Ranking mutants of a minibinder against a DUF3710 domain-containing protein

The target is a DUF3710 domain-containing protein from Actinomycetes: MGLFSRGRRKANDEVDAVEQETAVEPAEPGTGPFDETDVPELGGRVDLGALRIPRVPGMKIRLELEKRRRTVVGTSVALEGSALQLQLFAAPRSAGLWDDVRQELAESVRSQKGIVEEVTGRWGDELVVRLPVTRPDGSSGMNALRFVGIDGPRWFLRAMVSGLAAQDEKRADALYDVLADVVVCRGPEARAPREVVALTAPGSEEKAAEVETGGAQQRGTLTLKDLERGPEISETR

The starting minibinder is: MIEATPEEKDAIVNSPETRALFRLLGVNPANVKYIYYAPELDEDGDLPVLVIVINDDGLWLVYFFTLQ

Predicted complex (target, then binder):
């Protein structure tokens, strides 16, 4: 059972849940992304406040700032010619967001003359997308993307895979392994449904990040719609 | 994106807008490795900029923002 000592967390909890039937179901140790209540320790992850990202050799972390509020609204993990973009949103206690967001995203892709296909992935339905783009040299092409939405307690995590991994399931698996070890730290604050949960740069002051997330005082609350201009699809170039 | 020359990098890093942003983000200017900027202004007339930092832990961080 030496093999069990590390993989055992996942297998043991999974086995326990099955053996105990459904009467008492502790959090499954399987794949994340995890809620902070299930994985409270940082554990060598990069701390971006509301998201904690596992380190992988060779990764680069991109922080994405919303222009007017100067808040960090998302992050991308770049690895070997591919990227995993993550954005976190508040969700109501009563329902997840992915089914609705997935349909809206598919409609947006089609309105841009894109091709969308639903496939089944690790977290349920995901979208495989191809969009027409103009390259920097002026030529036309198709940009491939994959979208995954994951609903958690009072949060919704939207993931987008771009680059080589968008067309290659094996490369996508490497990024999905990163996603499966992310920890979401939504926090206790009341937020409107679909409100952006801002991140913080590693090493930044929490007070400065809190001032930025107080953008409601300055310009109103950021929501999923404010980032919706197919913009993650278009802006990733 | 165009890689900034050493002179352009210094100008960008020392601009008041960039310095204010770096303070907000906790970026140490001495850790800036590369700066890139877009060849064209965006739809609002602002300059998209990409800054690559290696922090004290050796983590590569990429900041993307715009400058007025």
């Amino acid at each position: 059972m030496g093999l069990f000592s590390r993989g055992r967390r996942k297998a043991n909890d999974e086995v326990d849940a099955v053996e105990q039937e459904t009467a008492v179901e502790p959090a499954e140790p399987g794949t994340g992304p995890f809620d902070e209540t299930d994985v409270p320790e940082l554990g060598g992850r990069v701390d971006l406040g509301a998201l904690r990202i596992p380190r992988v050799p060779g990764m680069k972390i991109r922080l994405e700032l919303e222009k007017r509020r100067r808040t960090v609204v998302g992050t991308s993990v770049a690895l070997e010619g591919s990227a995993l973009q993550l954005q976190l949103f508040a969700a109501p206690r009563s329902a997840g967001l992915w089914d609705d967001v997935r349909q809206e995203l598919a409609e947006s892709v089609r309105s841009q003359k894109g091709i969308v296909e639903e496939v089944t992935g690790r977290w349920g339905d995901e979208l495989v997308v191809r969009l027409p783009v103009t390259r920097p040299d002026g030529s036309s092409g198709m940009n491939a993307l994959r979208f995954v939405g994951i609903d958690g307690p009072r949060w919704f995590l939207r993931a987008m895979v771009s680059g080589l991994a968008a067309q290659d399931e094996k490369r996508a698996d490497a990024l999905y392994d990163v996603l499966a070890d992310v920890v979401v730290c939504r926090g206790p604050e009341a937020r409107a449904p679909r409100e952006v949960v801002a991140l913080t740069a590693p090493g930044s002051e929490e007070k400065a990040a809190e001032v930025e997330t107080g953008g409601a005082q300055q310009r109103g609350t950021l929501t999923l719609k404010d980032l919706e201009r197919g913009p993650e699809i278009s802006e990733t170039r | 994106m165009i890689e900034a020359t050493p002179e352009e990098k210094d100008a960008i890093v020392n601009s008041p807008e960039t310095r204010a942003l770096f303070r907000l983000l906790g970026v140490n200017p001495a850790n800036v490795k590369y700066i890139y900027y877009a060849p064209e202004l965006d739809e609002d007339g602002d300059l998209p900029v990409l800054v690559i930092v290696i922090n004290d832990d050796g983590l590569w961080l990429v900041y993307f923002f715009t400058l007025q």

All structures and binding outcomes here come from prediction, and none has been measured.

Would one expect the binder mutant T66→Q to bind less well than the start? Yes, weaker binding is predicted. T66, on the binder's third strand, rests against target K67. Glutamine may suit a strand less well than β-branched threonine, but the mutant cannot be placed reliably on the target, so its contacts are unknown. The start remains our working design.

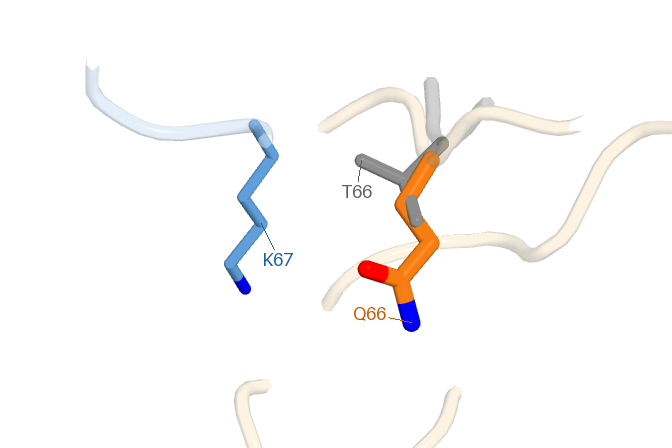
T66→Q beside target K67, with the old side chain gray, the new one orange and target residues blue. The close-ups each come from a single predicted structure, whose polar contacts are dashed; some don't hold up in repeat predictions, and the text doesn't count them.

What happens if we go with E43→I? Predicted binding gets weaker. E43 sits in a binder loop with no lasting target contact, and the mutant's placement is uncertain, so contacts do not explain the loss.

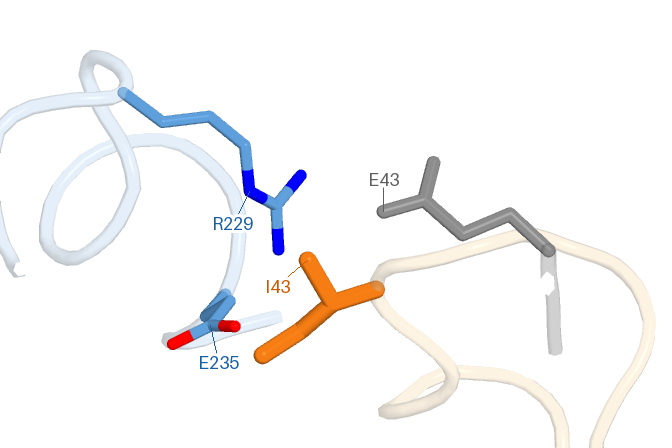
E43→I, overlaid on the earlier pose, with target R229 and E235.

Does E43→H favour binding or disfavour it? The prediction disfavours it, again without a dependable bound arrangement. Since both a polar ring and a hydrophobic side chain fall short, glutamate's negative charge may be what matters. We keep E43.

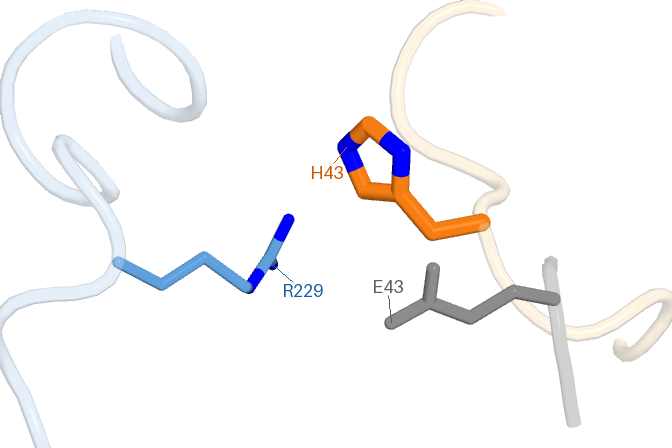
E43→H, overlaid on the earlier pose, with target R229.

Would L24→K be a gain or a loss? A large predicted gain. On the binder's second helix, leucine lies against target R70 and E212. Lysine still touches R70, and adds a salt bridge to target E206 and a backbone hydrogen bond to target S204. Elsewhere, binder D57 and G58 gain backbone hydrogen bonds to target R55. Lysine plausibly suits this polar patch because its carbon chain can still pack while its tip meets an acid. This mutant becomes the working design.

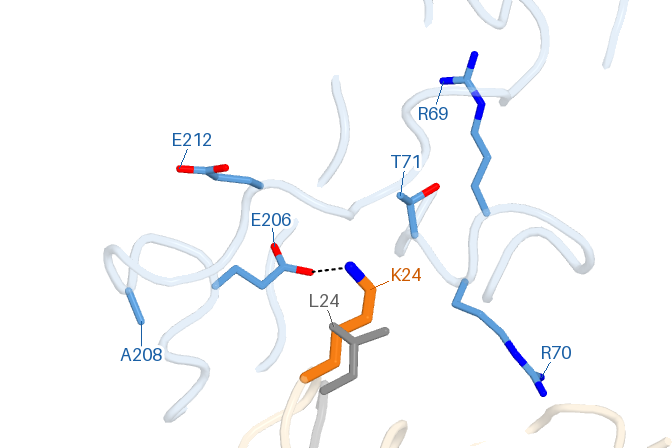
L24→K among target R69, R70, E206 and E212.

Is E17→F worth pursuing? No, it is predicted to bind worse. E17, also on the second helix, forms a salt bridge with target R70, whereas phenylalanine only leans on it. Binder K24 gains a hydrogen bond to R70's backbone, but binder L21 and K24 lose their packing against that arginine, and binder L25 parts from target L65. The charge pair probably helps seat the helix.

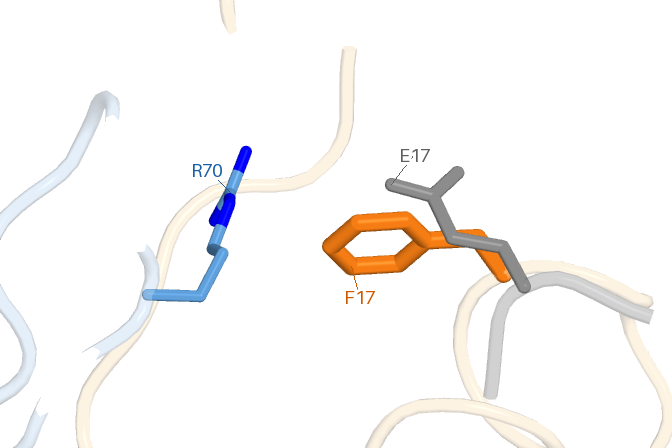
E17→F beside target R70.

Should we anticipate weaker binding from D42→G? Yes, it is predicted to be far weaker. Binder D42 makes a salt bridge from its loop to target K67, and the mutant has no trustworthy placement. Glycine removes the charge and allows more backbone motion, either of which could be responsible.

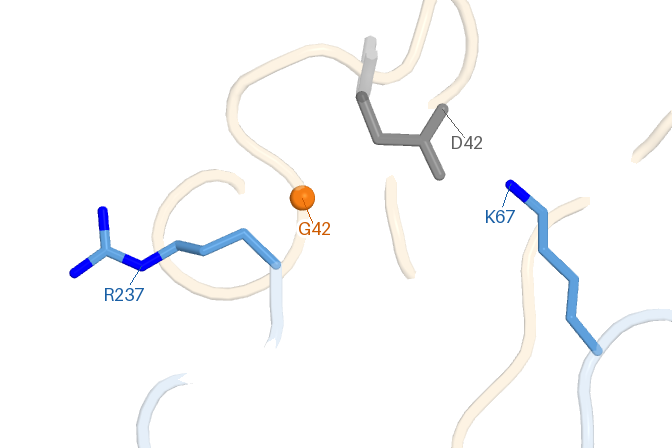
D42→G, overlaid on the earlier pose, with target K67 and R237.

What becomes of binding with E43→R? It falls sharply in the prediction. Binder E43 has no persistent partner and the mutant's position is unresolved, so we can only infer a cause. Every replacement here removes a negative charge, and arginine reverses it, which may weaken this acidic loop's attraction to basic target residues such as K67.

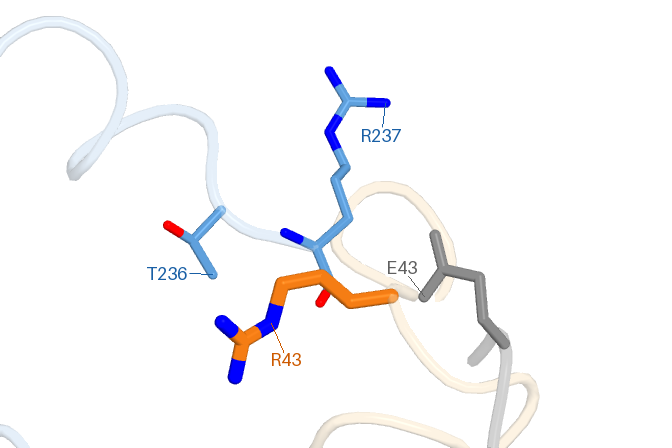
E43→R, overlaid on the earlier pose, with target T236 and R237.

Does F64→H help binding or hinder it? It is predicted to help. F64, on the third strand, lies against target R62 and pairs its backbone with target L63. Histidine keeps that pairing and extends it to target L65, hydrogen-bonds to target R62 and E64, and packs against the latter. A ring able to donate and accept hydrogen bonds seems better matched to these charged neighbours. H64 joins K24 in the working design.

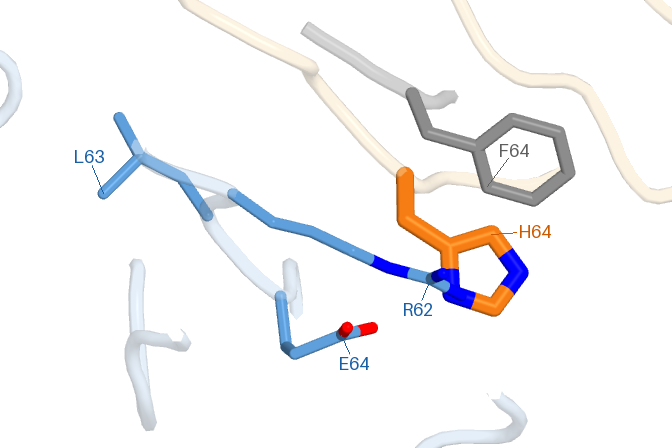
F64→H with target R62, L63 and E64.

Is L59→P a gain or a loss for binding? A large computed loss. Near the start of the third strand, proline touches target V46, R55 and I61, just as leucine does. Yet the binder shifts, losing the backbone hydrogen bonds from its K24 to target S204 and from its D57 to target R55. Proline restricts the backbone and lacks an amide hydrogen, so it probably distorts the strand.

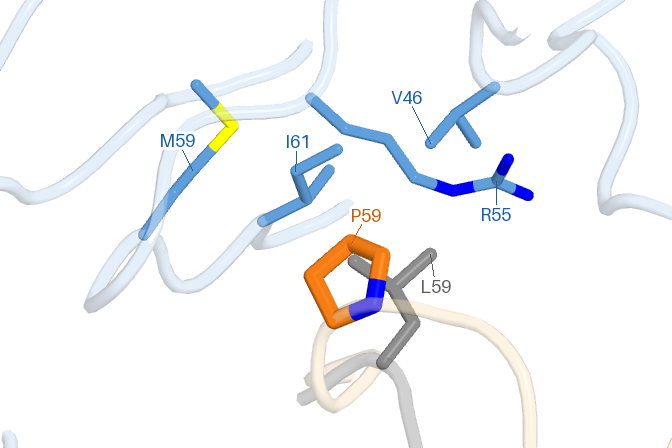
L59→P with target V46, R55, M59 and I61.

Is there reason to pursue V62→Y? Not for predicted binding, which is about unchanged. Both residues pair the third strand's backbone with target I61 and L63 and touch target R62. Tyrosine also reaches target K60, with no evident benefit, suggesting that the backbone pairing counts most here. V62 stays.

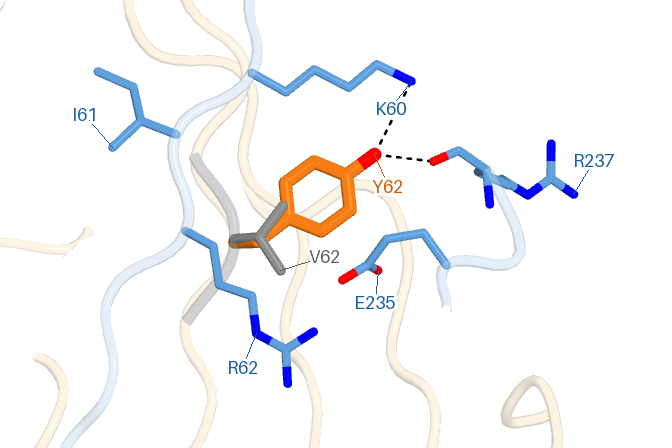
V62→Y with target K60, I61 and R62.

Would one expect G26→N to bind less well than the working design? No, comparable binding is expected. This binder loop glycine only grazes target G203 and S204. Asparagine settles against both and hydrogen-bonds to the backbone of G203. The added contacts bring no clear advantage, perhaps because glycine suits the loop's shape, and G26 is retained.

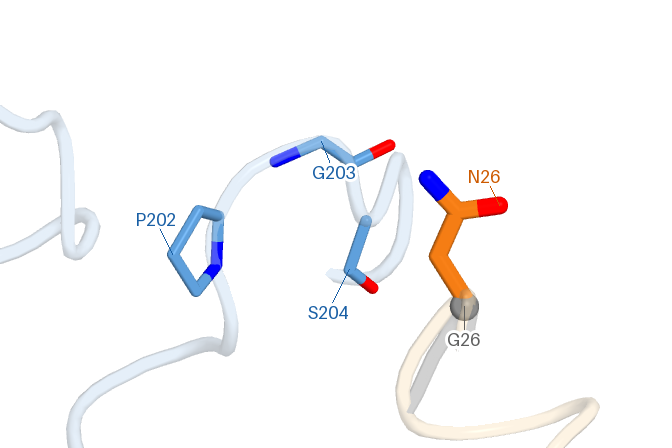
G26→N with target P202, G203 and S204.

What happens if we choose D57→A? Very little, in the prediction. This binder loop residue holds target R55 through a backbone hydrogen bond, which alanine also makes. The acidic side chain appears dispensable, though we carry D57 forward.

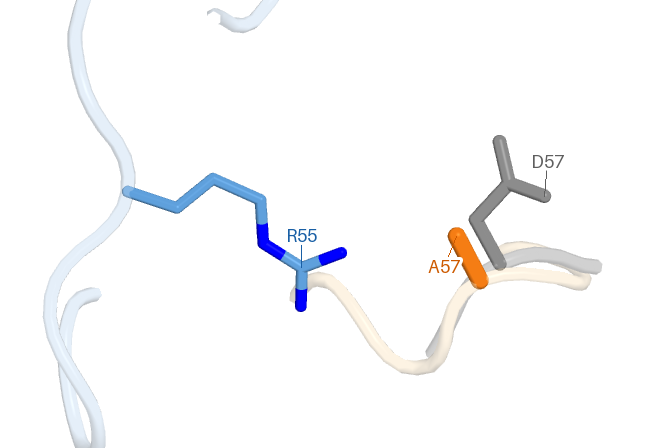
D57→A beside target R55.

Does L59→D favour binding or disfavour it? Neither, the prediction suggests. Leucine's packing against target V46, R55 and I61 gives way to a salt bridge with R55, while binder D57 trades its backbone hydrogen bond to that arginine for a salt bridge. The exchanges seem to balance, which supports the idea that proline's trouble lies in the backbone. L59 remains.

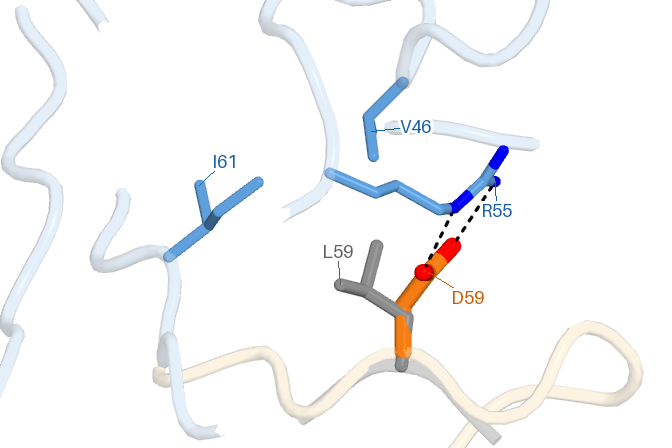
L59→D with target V46, R55 and I61.

Would we gain or lose with L61→V? Neither, as modelled. On the third strand, leucine contacts target I61 and P202, while the shorter valine meets target L63 instead. One hydrophobic contact apparently substitutes for another, and the working design is unchanged.

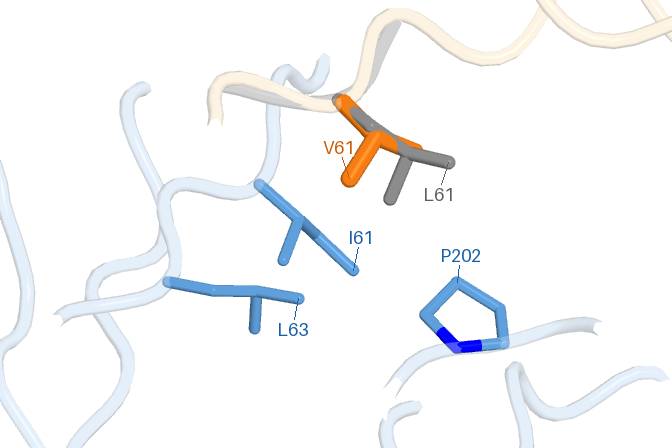
L61→V with target I61, L63 and P202.

Is D46→L worth taking further? Not for binding, which is predicted to stay about level. In the binder's acidic loop, leucine preserves aspartate's packing against target K67 but loses the salt bridge. Binder D42 and D44 also pair with that lysine and may supply enough charge. We keep D46.

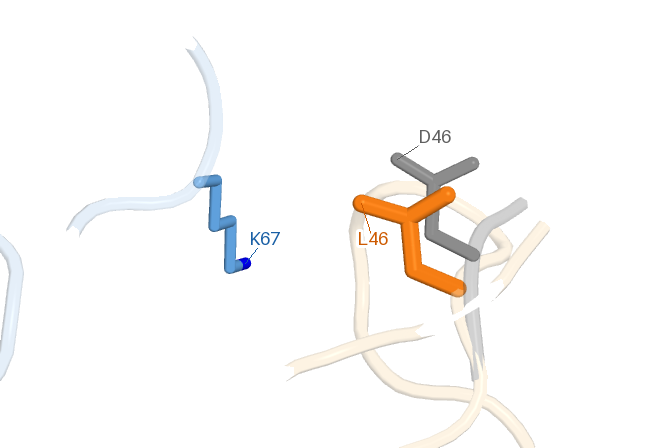
D46→L beside target K67.

Would one anticipate poorer binding from I52→E? No, better binding is predicted. I52, on the binder's second strand, has no consistent target contact, whereas glutamate forms a salt bridge with target K60, which binder V62 now touches too. Binder K24 swaps its backbone hydrogen bond with target S204 for one with target E205, and binder L25 loses contact with target A201. A polar side chain plausibly suits the lysine's surroundings better than isoleucine. E52 enters the working design.

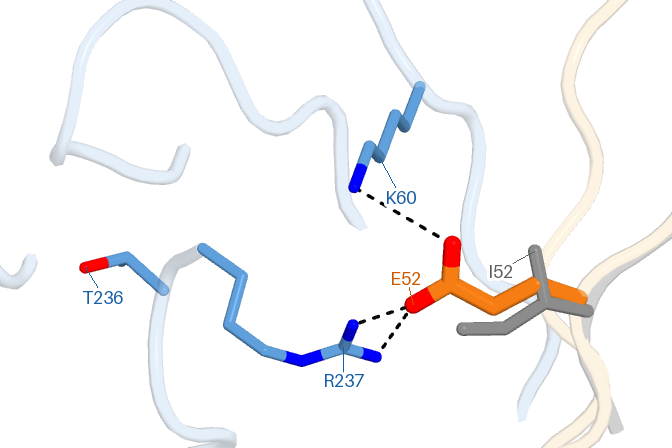
I52→E with target K60, T236 and R237.

And what happens with E52→S? Predicted binding is roughly unchanged. Serine has no stable target partner, so the salt bridge to target K60 disappears, along with binder V62's contact there. The bridge is therefore unlikely to be the whole explanation for glutamate's advantage over isoleucine, and simply having a polar residue here may matter. E52 is retained.

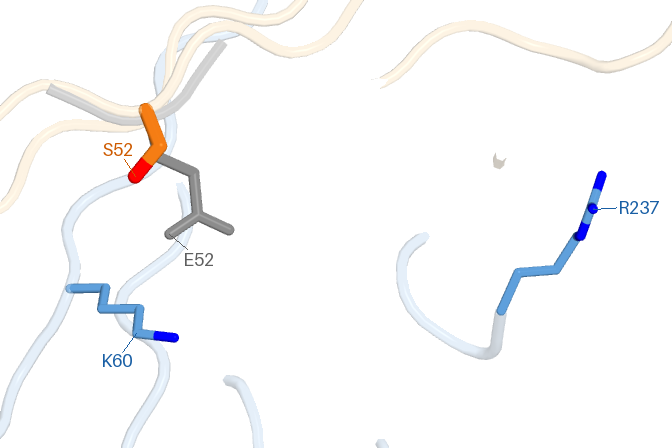
E52→S with target K60 and R237.

The best design overall is L24→K + F64→H + I52→E, predicted to bind far better than the start and with a confidently modelled interface: MIEATPEEKDAIVNSPETRALFRKLGVNPANVKYIYYAPELDEDGDLPVLVEVINDDGLWLVYHFTLQ

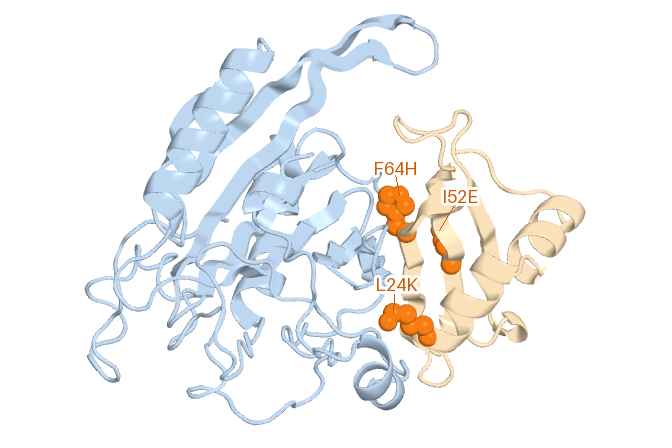
The final complex, with the target pale blue, the binder pale orange and side chains that differ from the start shown as orange spheres.

So what does this target want from a binder? The predictions favour a strand that pairs with the target's backbone from I61 to L65, through binder positions 60, 62 and 64. At 64 they prefer histidine's hydrogen-bonding ring to phenylalanine. Binder position 62 accepts valine or tyrosine, 61 accepts leucine or valine, and 59 can use either hydrophobic packing or an acid facing target R55. On the second strand, position 52 appears to favour a polar residue, charged or not.

Beyond the strands, the predictions favour lysine at binder position 24, the largest single gain, reaching the target loop around S204 to E206. They also favour an acid at binder 17 for target R70, with binder L21 and L25 covering target L65, and threonine over glutamine at binder 66. The binder loop facing target K67 does best with its acids at 42 and 43 intact, although the charge at 46 can be spared. The changes they most strongly disfavour in the binder are proline at 59, glycine at 42 and arginine at 43.